Nanobody changes against a holo-[acyl-carrier-protein] synthase: trial notes

The target was the holo-[acyl-carrier-protein] synthase from Eubacteriales, an enzyme that attaches the phosphopantetheine arm to acyl carrier protein. The binder was a nanobody of 124 residues. Both chains are numbered sequentially from their first residue, so the binder numbers do not follow an antibody scheme.

Target sequence: MLYTGIDLTEIDRIRRAARNPRFVTRVFSAEEQAYFAGQKDPFPSMAACFAAKEAFSKALGTGVRGFKLAEVSVVHDAFGAPRLRLSGAAAQRAEERGILELSLSLTHTDALAAAVVVAIGRPGLQEGV

Starting binder sequence: QVQLQESGGGLVQTGGSLRLSCKASGRTSNIIAMAWSRQAPGKQREFVASIALRSGRAYYSGSVKGRFTVSRDNAKETVYLQMNDLKPEDSAVYYCAAAEEFRSVIRVEGYEYWGRGTQVTVSS

The predicted pose of the binder on its target:
Amino acid sequence: MLYTGIDLTEIDRIRRAARNPRFVTRVFSAEEQAYFAGQKDPFPSMAACFAAKEAFSKALGTGVRGFKLAEVSVVHDAFGAPRLRLSGAAAQRAEERGILELSLSLTHTDALAAAVVVAIGRPGLQEGV
Amino acid sequence: QVQLQESGGGLVQTGGSLRLSCKASGRTSNIIAMAWSRQAPGKQREFVASIALRSGRAYYSGSVKGRFTVSRDNAKETVYLQMNDLKPEDSAVYYCAAAEEFRSVIRVEGYEYWGRGTQVTVSS
Repeated sequence: MLYTGIDLTEIDRIRRAARNPRFVTRVFSAEEQAYFAGQKDPFPSMAACFAAKEAFSKALGTGVRGFKLAEVSVVHDAFGAPRLRLSGAAAQRAEERGILELSLSLTHTDALAAAVVVAIGRPGLQEGV
Repeated sequence: QVQLQESGGGLVQTGGSLRLSCKASGRTSNIIAMAWSRQAPGKQREFVASIALRSGRAYYSGSVKGRFTVSRDNAKETVYLQMNDLKPEDSAVYYCAAAEEFRSVIRVEGYEYWGRGTQVTVSS
């Protein structure tokens, strides 16, 4: 079964929200924060990562209920491609929904960041023990 | 950190059975899934089976489905691989793996911690 979610996030909205450092620490994983710290202008990346978290929430149909946004993390593979990594309660929710794999695509303009999340799942199937 | 120790490998005849064990130790409270993979000489490491530790949901590669069963004992943080109807092509080093972060439960790339492996040899 395929699950999909998409989100658009204004870069200026993120720039304004990030004036409060608690926004950054609550919303983004330590790995994401380290990635931003290495950038001259981090706000397009921050907006893209925020959009990815919202797109993930939409794909599962649960919003952010029961997990923290920082538990849905954008990471990069050996080729620099963005990937979605879950931890904590977010990972547990994906497991409960029978999600097998996650895929992420990101893009942005001067003003907007967009993320698409696709998940492949096998809901209701249980094997073993 | 998490340490994984496999046991139960050995020599078995075609059609026989073997049970592998993997004990996780260290900081294990955040492990969400454990898996088995295998690697035969000259081949790439391939996914065999996995189990989600909270739900007990199990996943199998097509080559072992119906013959292998993965199970768990959360009290001891041990997972098992029961291998039945073994074939020579099942001969490999079998590795235990664990994940704290979810990326994929059906791919070896989804796992952060790996054991040293245990040899399984199936003779004709």

Structures and outcomes here were all computed, not measured: each call reflects how a structure prediction model scored the interface of that variant.

In the starting model, the nanobody sat on a patch built from target strand residues R85, L86, L100, E101 and L102, the loop residue I99, and helix residues A91, Q92, A94 and E95. The patch was greasy in the middle, with charged residues around it. CDR3 of the binder did most of the work. Binder F102 lay against the greasy center, binder E101 paired with target R85, and binder R107 paired with target E101. From CDR2, binder Y59 packed against target L100 and binder R54 against target Q92. Each trial below was compared with the parent sequence, meaning the best design up to that point.

Trial 1. The change was F102->W, in CDR3. The predicted outcome of F102->W was a loss of binding to the target, and the parent sequence stayed as it was. Binder F102 had packed on target L86, A91, A94, I99 and L102, with a backbone hydrogen bond to L86. The tryptophan variant gave no reliable model, so its contacts could not be read. The larger ring may have been too bulky for this version of the interface.

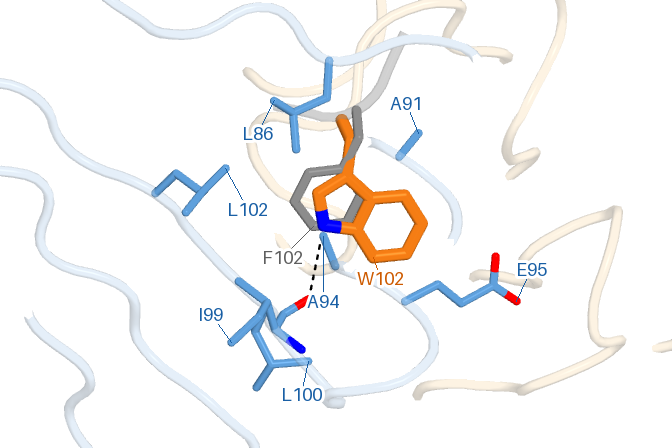
Close-up of F102->W near target L86, A94, I99 and L102, with the old side chain in gray, the new one in orange and the target's residues in blue. In every panel, a dashed line is a polar contact in that particular model; the text goes by what most predictions agree on, which may be fewer bonds.

Trial 2. The changes were R54->N + E101->I, in CDR2 and CDR3. The pair was evaluated for its effect on binding to the target, and the predicted call was favorable, so it became the parent sequence. Binder N54 now hydrogen-bonded to target E95, and binder I101 packed on target V75 and R83 in place of the old salt bridge to R85. The binder also shifted: its E100 took over the pairing with R85, and the backbone bond of F102 moved from L86 to L84. Isoleucine probably suited greasy V75 better than glutamate had, but the pair was not separated.

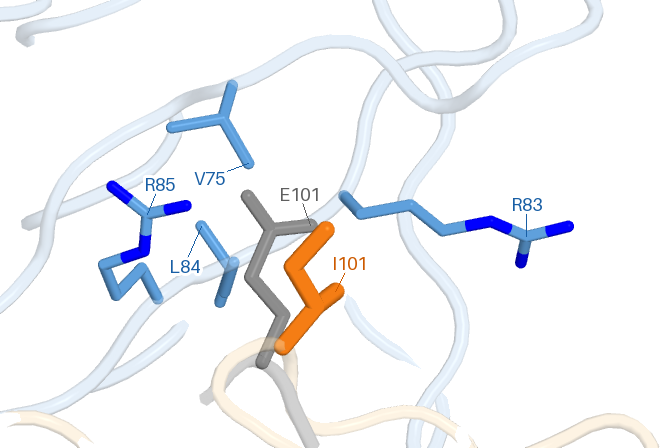
Close-up of E101->I near target V75, R83, L84 and R85.

Trial 3. The changes were R57->E + I101->Q, in CDR2 and CDR3. In this binder, the pair was predicted to reduce binding by a large margin, and it was dropped. Binder R57 had made no steady contact, while binder I101 had packed on target V75 and R83. No dependable model came back for the variant. Polar glutamine was probably a poorer match for V75, though the charge reversal at 57 may have counted as well.

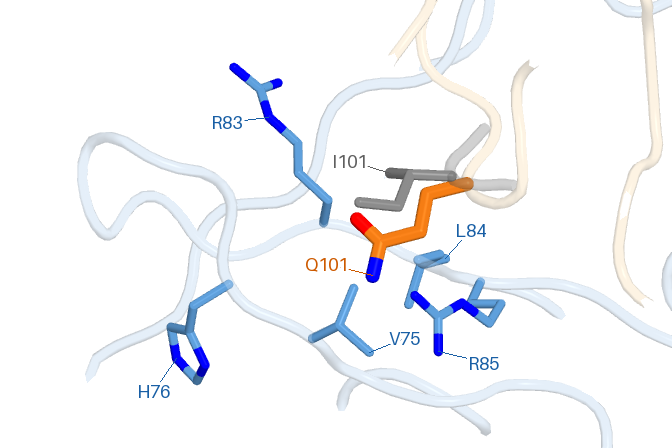
Close-up of I101->Q near target V75, R83 and R85.

Trial 4. The change was F102->Y. The predicted outcome of F102->Y was no real change in binding to the target, and phenylalanine was kept. Tyrosine held the backbone bond to target L84 and the packing on L86 and I99. It added packing on A94 and a side-chain hydrogen bond to the backbone of I99, but gave up contacts with target E101 and L102. The gains and losses may simply have balanced.

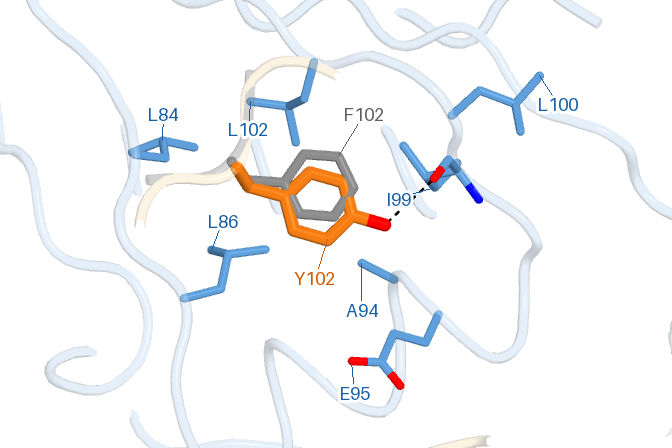
Close-up of F102->Y near target L84, L86, A94 and I99.

Trial 5. The change was R107->N, in CDR3. R107->N was evaluated for its effect on binding to the target, and the predicted call was strongly unfavorable, so arginine stayed. Binder R107 had packed on target E101 and formed a salt bridge with it. The variant's own contacts could not be read with any confidence. Asparagine carries no charge, so the loss of that pairing is the likely reason.

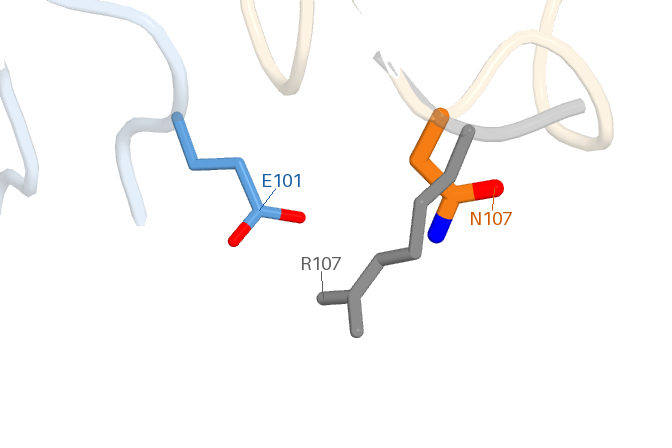
Close-up of R107->N near target E101.

Trial 6. The changes were E100->Y + R107->Y, both in CDR3. In this binder, the pair was predicted to reduce binding greatly, and it was not carried forward. The parent sequence had two salt bridges here, binder E100 with target R85 and binder R107 with target E101. Tyrosine is uncharged and could keep neither, which probably explains the drop. The model was too uncertain to show what replaced them, and the two changes were not tested apart.

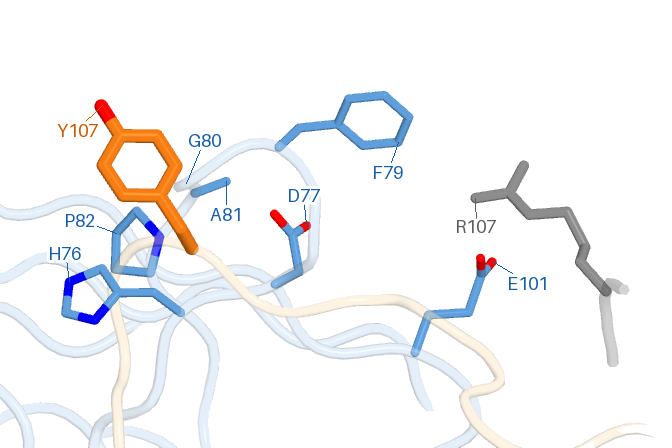
Close-up of R107->Y, with target E101, D77 and F79 among the residues drawn.

Trial 7. The change was I101->L. The predicted outcome of I101->L was a gain in binding to the target, and leucine entered the parent sequence. Binder L101 kept the packing on target V75 and R83 and extended it to R85, while binder F102 lost its contact with target E101. The two side chains are equally greasy and the same size, so the difference probably lay in shape.

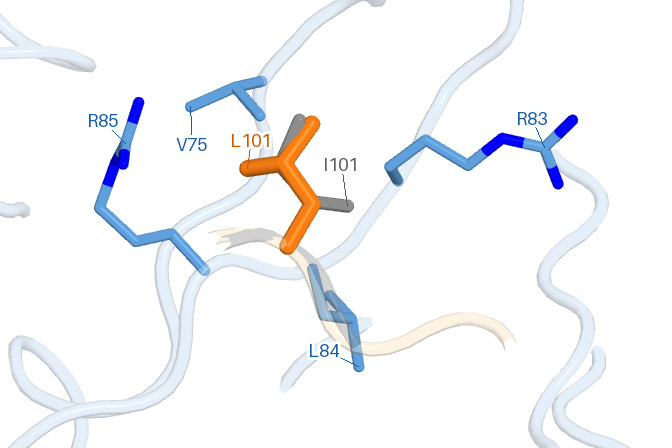
Close-up of I101->L near target V75, R83 and R85.

Trial 8. The changes were N54->R + F102->L, in CDR2 and CDR3. The pair was evaluated for its effect on binding to the target, and the predicted call was favorable, so both were carried forward. In the parent sequence, binder N54 no longer had a steady contact; R54 packed on target E95, where opposite charges probably helped. Binder L102 kept every contact F102 had made, with L84, L86, I99 and L102 of the target. The binder shifted again, and the gain cannot be assigned to either change.

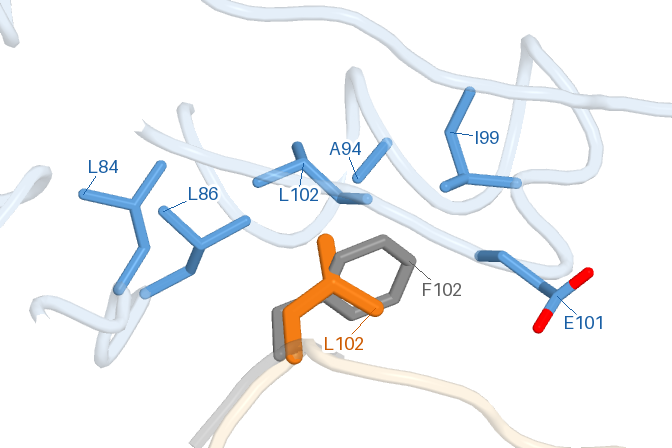
Close-up of F102->L near target L84, L86, I99 and L102.

Trial 9. The changes were Y59->D + E100->Q, in CDR2 and CDR3. In this binder, the pair was predicted to reduce binding severely, and it was rejected. Binder Y59 had packed on target L100, and binder E100 had paired with target R85. The variant's placement was unreliable. A charged aspartate is a poor partner for a leucine, and glutamine cannot form a salt bridge, so either change could have done the damage.

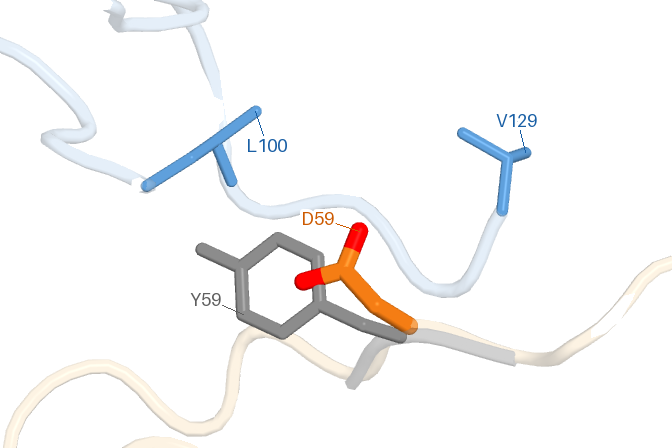
Close-up of Y59->D near target L100 and V129.

Trial 10. The change was L102->W. The predicted outcome of L102->W was no real change in binding to the target, and leucine was kept. Tryptophan held the backbone bond to target L84 and the packing on L86 and I99. It reached A94 and E95 but lost target L102. Its larger surface seems to have traded one set of contacts for another.

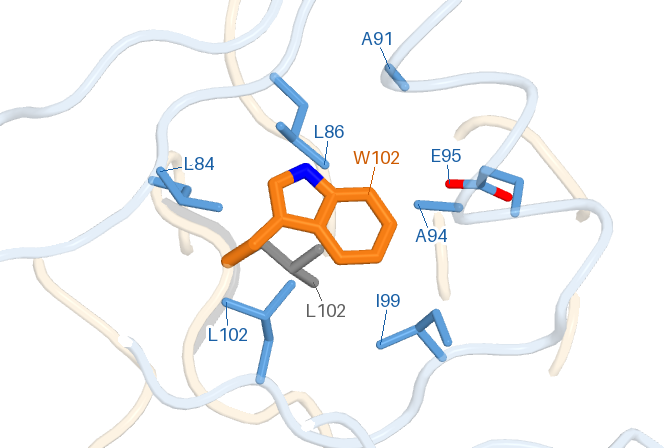
Close-up of L102->W near target L86, A94, E95 and I99.

Trial 11. The changes were L102->I + S104->R, both in CDR3. The pair was evaluated for its effect on binding to the target, and the predicted call was strongly unfavorable, so neither was kept. Binder L102 had packed on target L86, I99 and L102, and binder S104 had hydrogen-bonded to target E101. No trustworthy model was produced. Arginine's charge should have suited E101, so its bulk may have been the problem, but the contacts do not settle it.

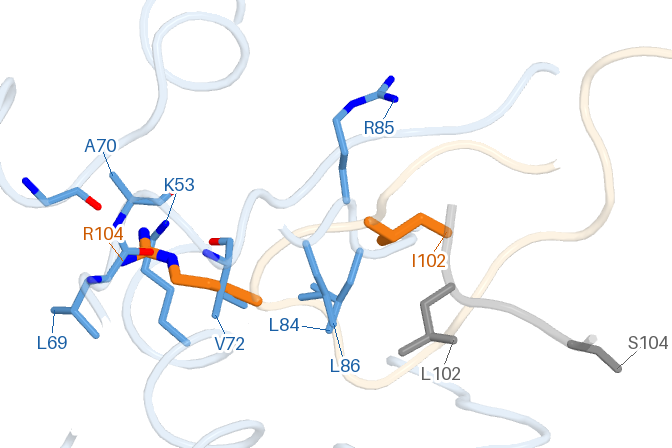
Close-up of L102->I + S104->R near target L84, R85 and L86.

Trial 12. The changes were A52->L + L102->W + V105->F, the first in CDR2 and the others in CDR3. In this binder, the set was predicted to boost binding, and all three joined the parent sequence. Binder residue 52 touched target E95 only lightly before and after. W102 made the same contacts as in trial 10, and F105 kept both its backbone bond to target L100 and its packing there. Since L102->W alone had been neutral, the gain probably needed at least one of the other changes, perhaps through their added greasy surface.

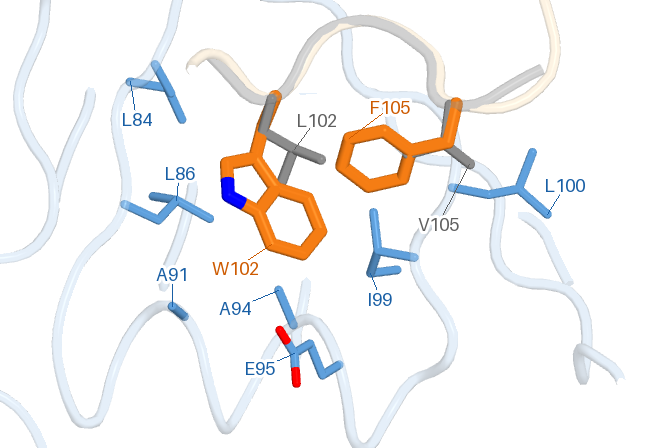
Close-up of L102->W + V105->F near target L86, A94, E95, I99 and L100.

Trial 13. The changes were S55->M + E100->V + L101->E, one in CDR2 and two in CDR3. The predicted outcome of the set was a large loss of binding to the target, and the parent sequence was unchanged. Binder M55 gained packing on target E95. V100 lost the salt bridge to target R85, and E101 formed one instead but no longer packed on V75. Moving the charge to 101 probably cost greasy contact there, though the three effects were not separated.

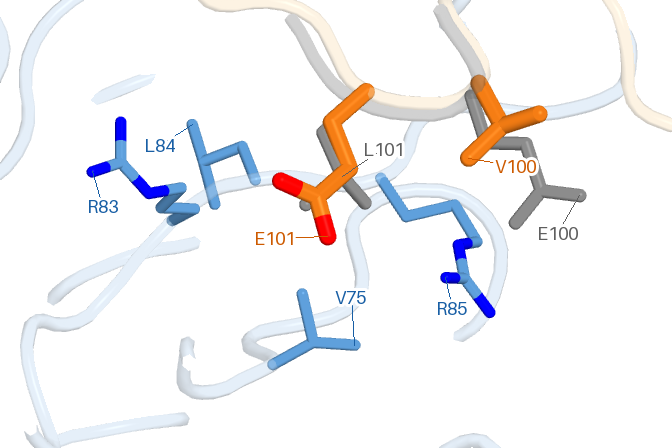
Close-up of L101->E + E100->V near target V75, R83 and R85.

Trial 14. The change was L101->Y. L101->Y was evaluated for its effect on binding to the target, and the predicted call was neutral, so leucine remained. Tyrosine kept the packing on target V75, R83 and R85 and added D77, while binder N30 picked up a contact with R85. Its aromatic ring evidently could stand in for leucine, but the extra contacts brought no predicted benefit.

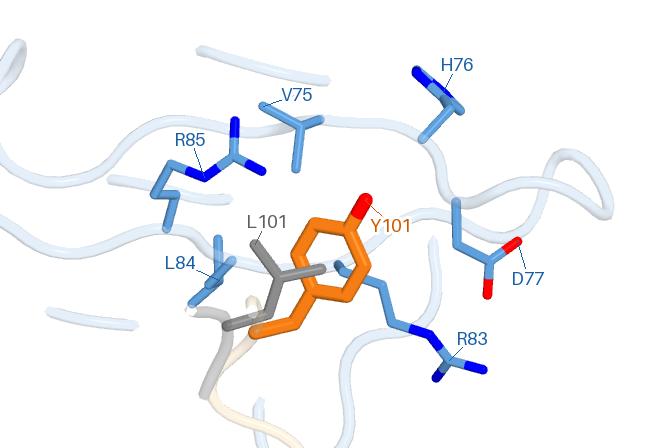
Close-up of L101->Y near target V75, D77, R83 and R85.

Trial 15. The changes were L52->S + R57->K, both in CDR2. In this binder, the pair was predicted to reduce binding, and it was left out. Serine still touched target E95 lightly. Binder K57 lost its light contacts with E95 and G98 but stayed near G124 and L125 and gained R122. Binder F105 no longer packed on target L100. Small, polar serine may have been a weaker support than leucine, but the pair hides each share.

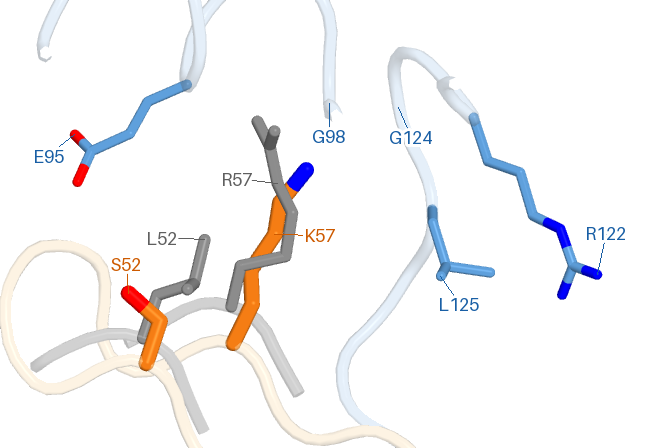
Close-up of R57->K + L52->S near target E95, R122, G124 and L125.

Trial 16. The changes were L52->G + Y59->F + L101->M, two in CDR2 and one in CDR3. The predicted outcome of the set was a large loss of binding to the target, and none was adopted. Binder G52 lost its light touch on target E95, while F59 still packed on L100. M101 swapped R85 for D77, and binder W102 let go of E95. These modest contact changes do not fully explain so large a drop.

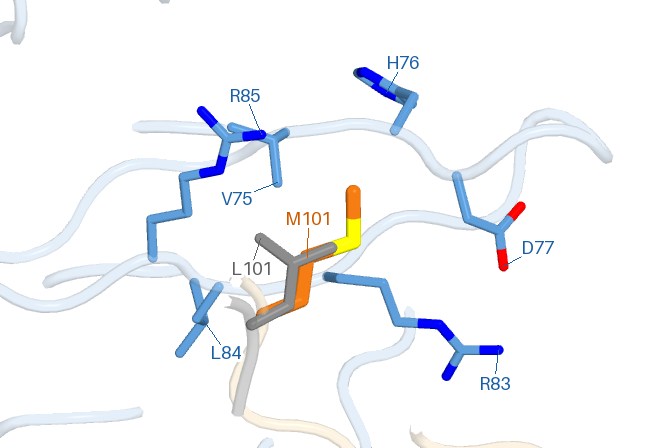
Close-up of L101->M near target V75, D77, R83 and R85.

The overall best was the design from trial 12, predicted to bind far better than the starting sequence, with a confidently modeled interface. It differs from the start by A52->L, E101->L, F102->W and V105->F.

Final binder sequence: QVQLQESGGGLVQTGGSLRLSCKASGRTSNIIAMAWSRQAPGKQREFVASILLRSGRAYYSGSVKGRFTVSRDNAKETVYLQMNDLKPEDSAVYYCAAAELWRSFIRVEGYEYWGRGTQVTVSS

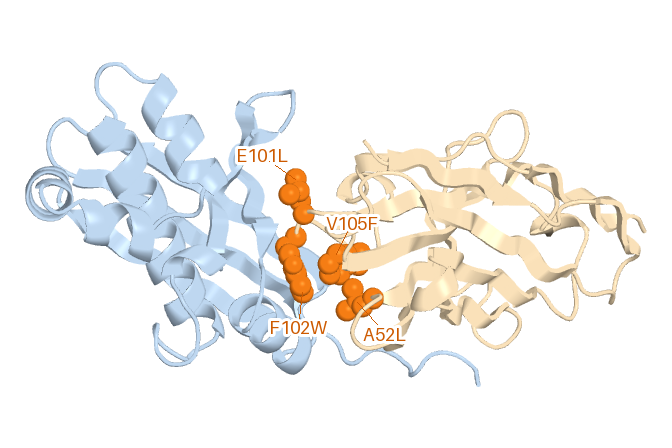
The whole final complex, with the target in pale blue, the binder in pale orange and the side chains that differ from the start as orange spheres.

What this target wants from a binder

The predictions favor a CDR3 that sets greasy side chains on the middle of the patch and charged ones on its acidic and basic residues. The clearest charge lesson is at binder 107, where arginine faces target E101 and losing it alone was costly. Glutamate at binder 100, opposite target R85, also looks worth keeping, although it was only ever replaced alongside other changes.

Binder 101 favors a greasy residue against target V75 and R83. Leucine beat isoleucine directly, and tyrosine matched leucine. Glutamine, glutamate and methionine appeared only in losing combinations. Binder 102 needs a large greasy or aromatic residue, but the best choice depends on its surroundings: tryptophan was worse at the start, neutral later, and part of a winning set after that.

At binder 59, an aromatic residue against target L100 is the safer choice, and at 105 phenylalanine came in with a winning set. Arginine at 54 suits target E95, and leucine at 52 is best left alone, since both smaller replacements sat in losing combinations. The main things to avoid are removing the charges at 100 and 107, placing polar or charged groups against V75 or L100, and putting a bulky arginine at 104, with the last still uncertain because it was tested only in a pair.